Q: The target is a PadR family transcriptional regulator from Chloroflexota, and a small binder is being optimised against it. What are the two starting sequences?

Target sequence: MKIESSPQLLLLGLLAREPMHGYELYQNLTSSPLGRVWYLGRSQMYKLLKELEALGYVEGRREVQENRPAKKIYHITPPGREAFLRWLETPIATPRLIRVEFLAKLFLARPLGLQTTGRVVDMQIAACRRRLSRLQEEASDEGFEHLVFRFRSGQIQAIIDWLEYCRAMLLDQGMSL

Starting binder: SEEEEREIGESMDAVMAAENKEELAEVAKEYLRQVRARQRASGGPALSRETLDLIEYLRSLLQ

Predicted starting complex, target first:
Amino acid sequence: MKIESSPQLLLLGLLAREPMHGYELYQNLTSSPLGRVWYLGRSQMYKLLKELEALGYVEGRREVQENRPAKKIYHITPPGREAFLRWLETPIATPRLIRVEFLAKLFLARPLGLQTTGRVVDMQIAACRRRLSRLQEEASDEGFEHLVFRFRSGQIQAIIDWLEYCRAMLLDQGMSL
Amino acid sequence: SEEEEREIGESMDAVMAAENKEELAEVAKEYLRQVRARQRASGGPALSRETLDLIEYLRSLLQ
Repeated sequence: MKIESSPQLLLLGLLAREPMHGYELYQNLTSSPLGRVWYLGRSQMYKLLKELEALGYVEGRREVQENRPAKKIYHITPPGREAFLRWLETPIATPRLIRVEFLAKLFLARPLGLQTTGRVVDMQIAACRRRLSRLQEEASDEGFEHLVFRFRSGQIQAIIDWLEYCRAMLLDQGMSL
Repeated sequence: SEEEEREIGESMDAVMAAENKEELAEVAKEYLRQVRARQRASGGPALSRETLDLIEYLRSLLQ
């Protein structure tokens, strides 16, 4: 079975940094820049963690405590890490989703290093440029279809311009975004 | 509140660690004890929506 939901991949990306209790994971999610662009409820997060355990992408390890109920520490597994990295390096096909999901990819890629983060940006730019080229080959010069073309190509060009800005920020400044 | 957020988070971590209904019952007892202690300290205000949601969730698990 494959992960089809971006929230599960966000959780994997956070756990790729270090193992965490659920409350720590929730705090990292809600207090980070991700929390400003991606809403995830507490109960939904725990449901997704259960699903990730069932897939073998996360392992919950029981931690016994004196005079308190036991707690669970979540660890990403090797298959989970592979799924996260594969997602990270797969360009987003749907222009409407790039704003939110790509920001999440940048945030999660940054701790992995400038080379990995640069590759994520470059692959997304290339995918957007291929899509723009295909639209241009299919463009109509007349009528309603030309208006549709101008709308779609304008959207993709704006996304490319923004991605070029991201790349310049990463390469020229060497700083975190 | 920050205290309420910690209570909920720790209780959910314990729910996820529980291996049977007896452990879930102990989680519920400890959580309700904490909620009651906080209410007494603050004069008995209405419970937050988040607290009510967790109580309902625990009840559903103990069915």

A: Those are the two chains. Every structure and every effect on binding discussed here comes from a structure prediction model's assessment of the interface, not from an experiment.

Q: Take the binder's A14, on its first helix, where it rests against the target's P69. What does A14F do?

A: It is predicted to be tolerated, with no real change, so the starting design remains the template. Alanine offers only a small nonpolar contact with P69, a loop residue. Phenylalanine keeps that contact and also reaches the target's K71. The extra aromatic surface probably adds little because it brings no polar partner for the charged and polar groups nearby.

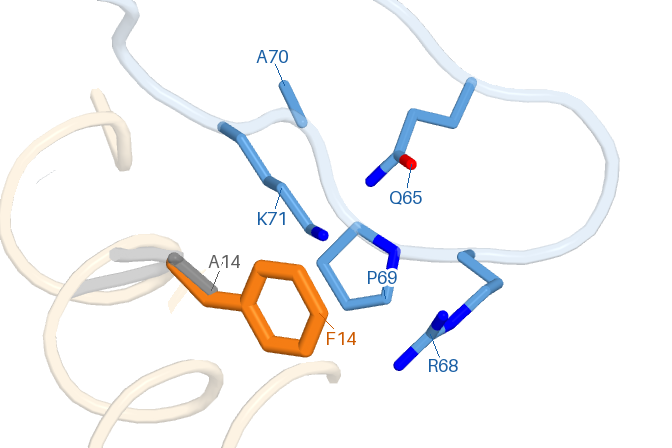
Close-up of A14F, with the old side chain in gray, the new one in orange and the target's Q65, R68, P69, A70 and K71 in blue. Each close-up shows one of several predicted models, with close polar atoms joined by dashes; only those that persist from model to model count as bonds in the text.

Q: Next is E50N, on the binder's third helix. E50 has no steady contact with the target. What happens?

A: The substitution is predicted to be advantageous, and N50 enters the template. The contacts do not explain why: neither glutamate nor asparagine holds a steady target contact in these models. What changes is the chemistry, from a negative charge to a neutral polar group.

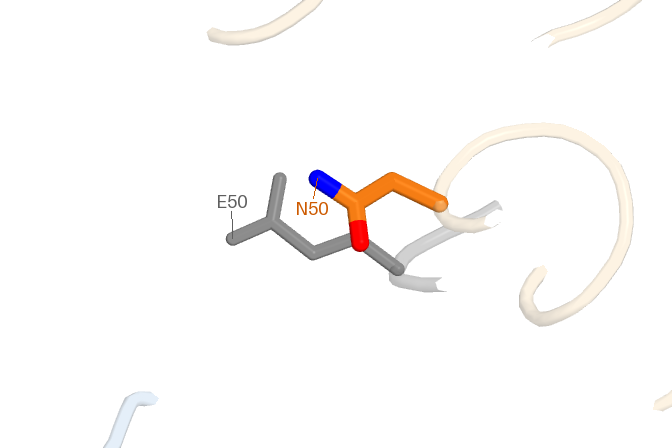
Close-up of E50N, with no target residue close enough to be drawn.

Q: On that template, what about K29R, on the second helix?

A: Affinity is expected to stay about the same, so K29 is kept. Lysine makes no steady target contact and neither does arginine. Both are long and positively charged, so a neutral result is unsurprising.

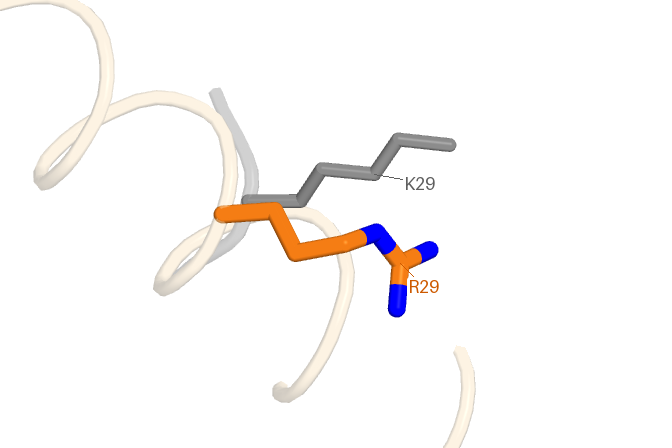
Close-up of K29R, with no target residue close enough to be drawn.

Q: Return to position 14, now with a charged side chain: A14R. The target's R68 and K71 are close by. How does it fare?

A: This design outperforms the template in silico and replaces it. Alanine has only slight contact with P69, A70 and K71. Arginine hydrogen-bonds to the target's Q65 and to the backbone of P69, and lies against P69 and K71. The binder's E30 also comes to rest on R68. Arginine's length and polar end probably outweigh the cost of sitting near two like charges.

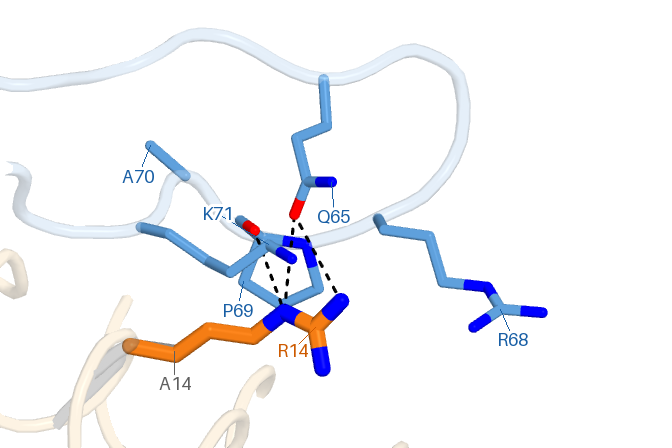
Close-up of A14R beside the target's Q65, R68, P69, A70 and K71.

Q: What does L54D do on the third helix? L54 has no steady target contact in the template.

A: It is predicted to be damaging, so L54 stays. The result is instructive because D54 gains a salt bridge with the target's R42, while N50 gains hydrogen bonds to Y26 and to the backbone of R42. Against that, E30 loses its salt bridge with R68 and its contact with P69. A new charge pair evidently does not guarantee a better interface; here the gains may simply not repay the losses and the missing nonpolar side chain.

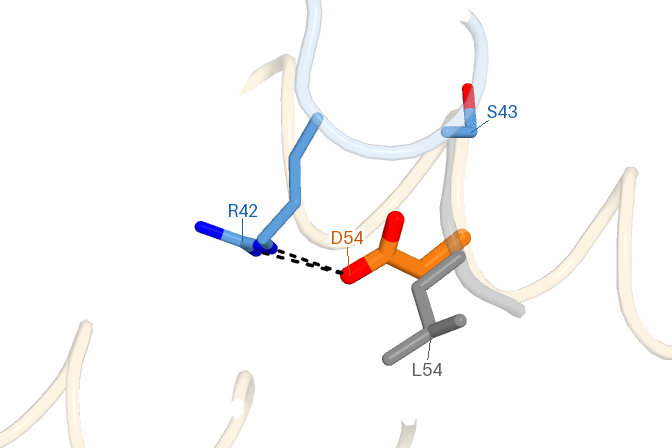
Close-up of L54D near the target's R42 and S43, with the old binder laid onto the new pose.

Q: And E2A, in the loop at the binder's start?

A: The substitution is predicted to be neutral, and E2 is retained. Neither side chain has a steady target contact. I8 does lose its contact with R42, but without a visible penalty. The charge at position 2 seems to matter little.

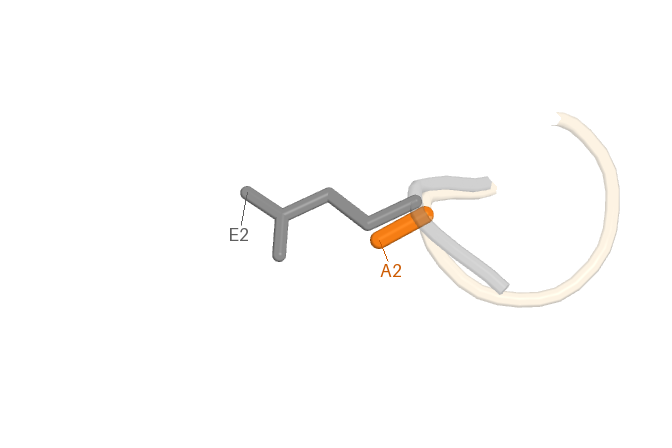
Close-up of E2A, with no target residue close enough to be drawn.

Q: D13 sits mid-helix with many partners. Its side chain hydrogen-bonds to the backbone of the target's G22 and Y23 and to the side chain of Y46, and it touches H21, G22 and K71. What does D13S do?

A: It is expected to reduce affinity severely, and D13 stays. The model no longer settles on a reliable placement for the binder, so there are no new contacts to interpret. Serine is polar but shorter and uncharged, and probably cannot replace what the acid does among so many partners.

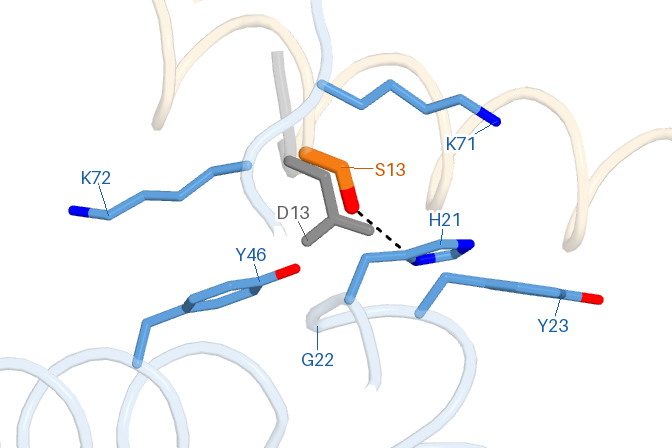
Close-up of D13S with the target's H21, G22, Y23, Y46, K71 and K72.

Q: One turn further along, A17 lies against the target's strand residues K71 and K72, and its backbone hydrogen-bonds to R62. What about A17R?

A: This design underperforms the template by a wide margin in silico, and A17 is kept. Again the predicted placement is lost. The likely reason is size and charge together: a long, positive side chain replaces a small one beside R62, K71 and K72, all positive themselves.

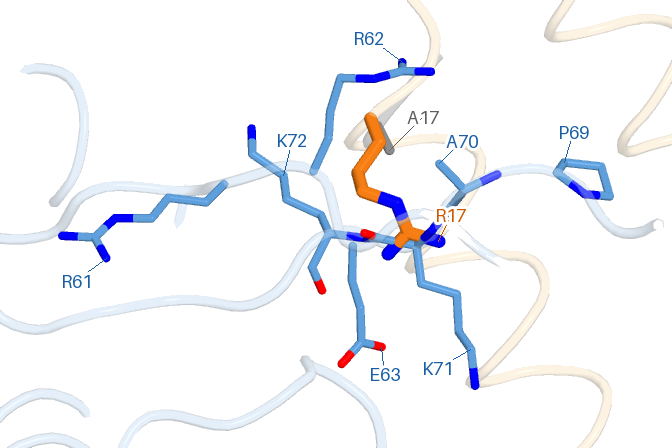
Close-up of A17R, laid onto the earlier design's pose, with the target's R61, R62, E63, P69, A70, K71 and K72.

Q: R33Y, on the second helix, swaps a positive charge for an aromatic ring. Does it matter?

A: Hardly: it is predicted to be tolerated, with no meaningful gain, and R33 remains. Neither residue makes a steady target contact, which fits the flat result.

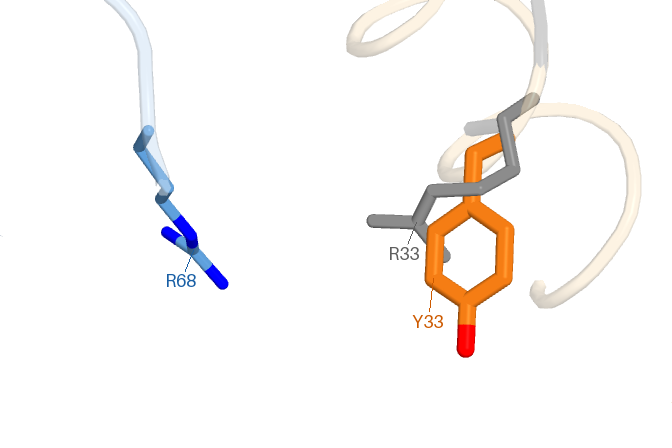
Close-up of R33Y, with the target's R68 drawn.

Q: E23, also on the second helix, forms a salt bridge with the target's R62. What does E23Q do?

A: Predicted affinity is essentially unchanged, and E23 stays in the template. Glutamine is nearly the same size but neutral, so the salt bridge disappears and only a faint contact with R62 is left. I8 also loses its contact with R42. This salt bridge, then, does not appear decisive by itself.

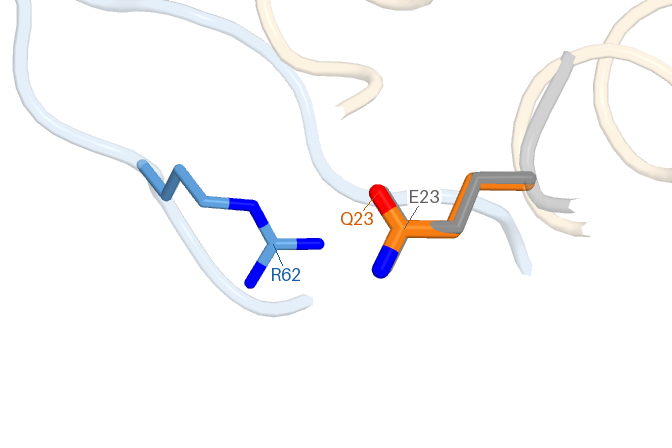
Close-up of E23Q beside the target's R62.

Q: Now two substitutions together, R14K+E23D. Both keep their charge. What is the outcome?

A: The pair is predicted to be strongly damaging, and the template is unchanged. K14 still touches P69 and K71 but loses the hydrogen bonds to Q65 and to the backbone of P69. D23, one carbon shorter than glutamate, loses the salt bridge with R62, although E19 forms one there instead. E30 leaves R68 and P69. The blame cannot be divided with certainty, but E23Q shows that losing the E23 salt bridge can be harmless, so the lost arginine is a plausible contributor.

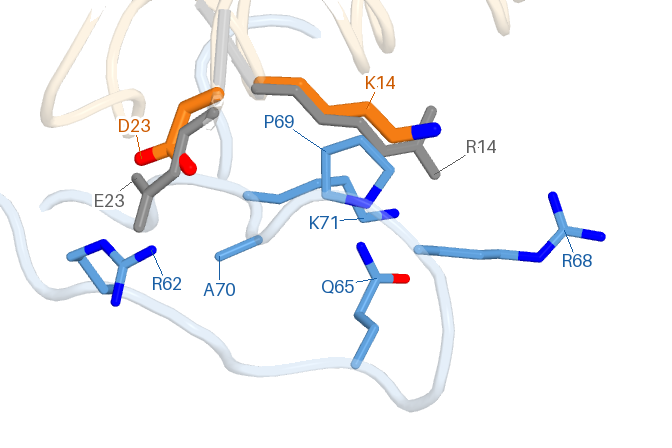
Close-up of R14K+E23D with the target's R62, Q65, R68, P69, A70 and K71.

Q: What if position 14 becomes a large aromatic, R14W?

A: Affinity is expected to fall sharply, so R14 is kept. Tryptophan still touches P69 and K71 and hydrogen-bonds to the backbone of P69, but the bond to Q65 is gone. E10 and E19 gain salt bridges with R68 and R62, while D13 loses contacts with H21 and K72. Bulk and aromaticity apparently do not stand in for arginine's charged, flexible reach.

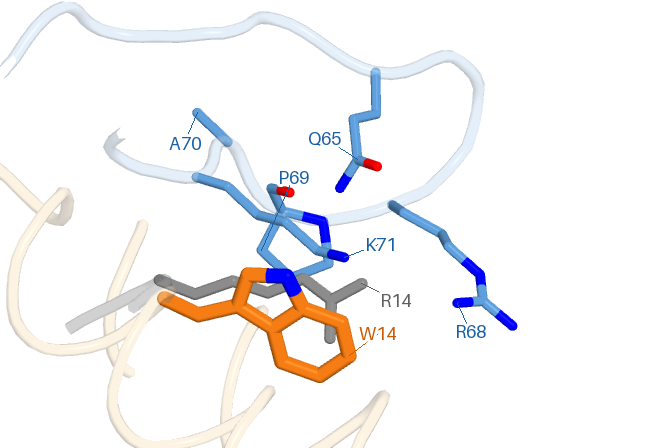
Close-up of R14W with the target's Q65, R68, P69, A70 and K71.

Q: Next, E5A+D13Q. E5, in the opening loop, has a salt bridge with the target's R42, and D13 has the partners already described. What follows?

A: The double substitution is predicted to be severely damaging, and neither change is carried forward. No dependable placement survives. The two effects are not separated, but D13S alone gave a similar collapse. Glutamine, like serine, lacks the acid's negative charge, which probably matters here.

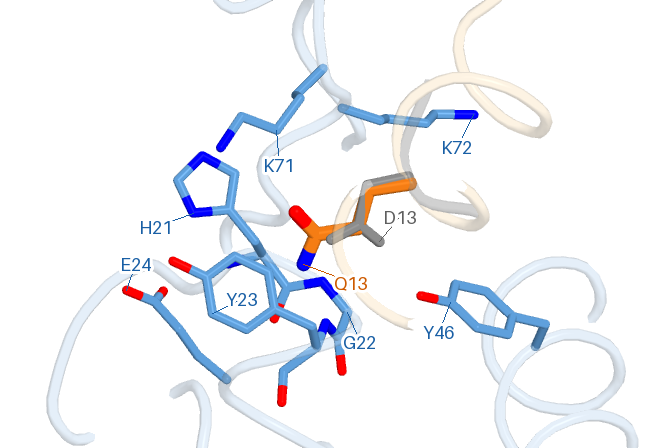
Close-up of D13Q, laid onto the earlier design's pose, with the target's H21, G22, Y23, E24, Y46, K71 and K72.

Q: Another pair is E5P+V27M. V27, on the second helix, rests against the target's P69. How does this design do?

A: It is predicted to be advantageous, and both substitutions join the template. P5 gives up the salt bridge with R42 and has only a light contact with Y23, but neighbouring E4 now pairs with R42. M27 keeps the contact with P69. E19 gains a salt bridge with R62, and N50 a hydrogen bond to Y26, while D13 loses its bond to Y46. Since the two were tried only together, neither can claim the gain; the charge taken up by E4 may explain why losing E5 is affordable.

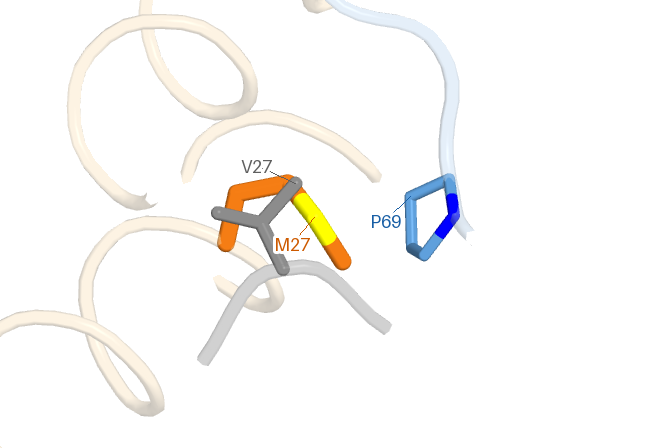
Close-up of V27M beside the target's P69.

Q: On this template, what does M12A+R14F do? M12, on the first helix, lies against the target's Y46.

A: It is predicted to be strongly damaging, so M12 and R14 both stay. The binder's placement becomes unreliable. Alanine removes most of the nonpolar side chain facing Y46, and phenylalanine removes the charge and hydrogen bonding at position 14. Either loss could be responsible, or both.

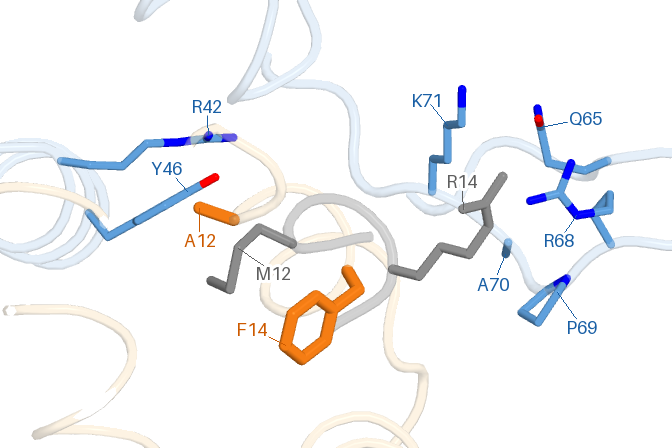
Close-up of M12A+R14F, laid onto the earlier design's pose, with the target's R42, Y46, Q65, R68, P69, A70 and K71.

Q: And G9A, near the start of the first helix, where the backbone of G9 hydrogen-bonds to R42?

A: The substitution is predicted to be tolerated without improvement, so G9 remains. A9 loses that backbone bond but touches Y23, and D13 regains its bond to Y46. These exchanges plausibly cancel out.

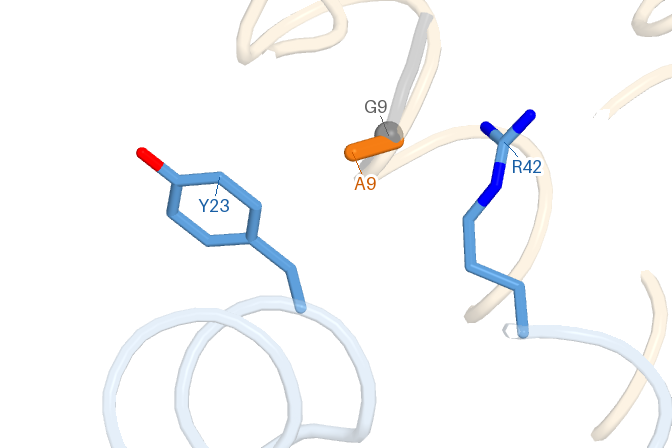
Close-up of G9A with the target's Y23 and R42.

Q: Which design finishes as the best, and how does it compare with the start?

A: It is the template carrying E5P, A14R, V27M and E50N, and it is predicted to outperform the starting design by a large margin, with a confidently modelled interface.

Final binder: SEEEPREIGESMDRVMAAENKEELAEMAKEYLRQVRARQRASGGPALSRNTLDLIEYLRSLLQ

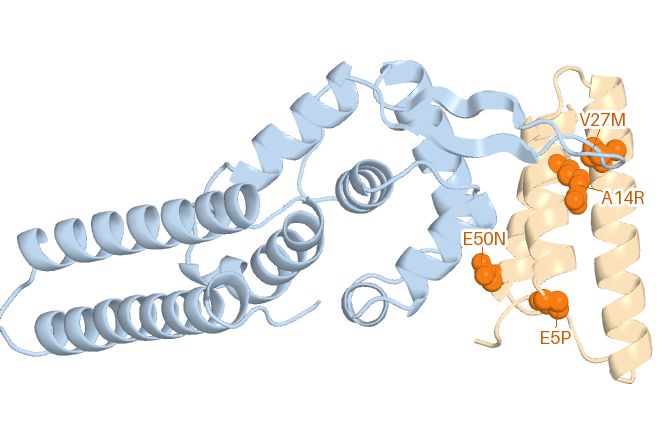
The whole final complex, with the target in pale blue, the binder in pale orange and the side chains that differ from the start as orange spheres.

Q: What, then, does this target want from a binder?

A: The predictions favor a first helix that carries most of the interface. Position 13 should be aspartate, bonded to the backbone of G22 and Y23: serine failed alone, and glutamine failed in a pair. Position 14 favors arginine, which beat alanine; tryptophan was much worse, and lysine and phenylalanine fared badly in combinations. Position 17 should stay small, since arginine there was ruinous.

Around that core, the target's positive residues suit acids: E4 for R42, E7 for R68, E10 for K71, and E19 and E23 for R62. No single pair need be essential, as E23Q shows. Nonpolar side chains suit Y46 and P69, with M12 and M16 at the first and M27 at the second, though M12 and M27 were tested only in pairs. On the third helix, keep L54, which touches R42, S43 and Y46 in the final model, and N50, which there bonds to Y26 and the backbone of R42.

What to avoid is bulk or positive charge at position 17, loss of the acid at 13, and trading L54 for a charge merely to gain a salt bridge. Changes at positions with no steady target contact, such as 2, 29 and 33, mostly did nothing, but E50N is a reminder that contacts do not explain everything.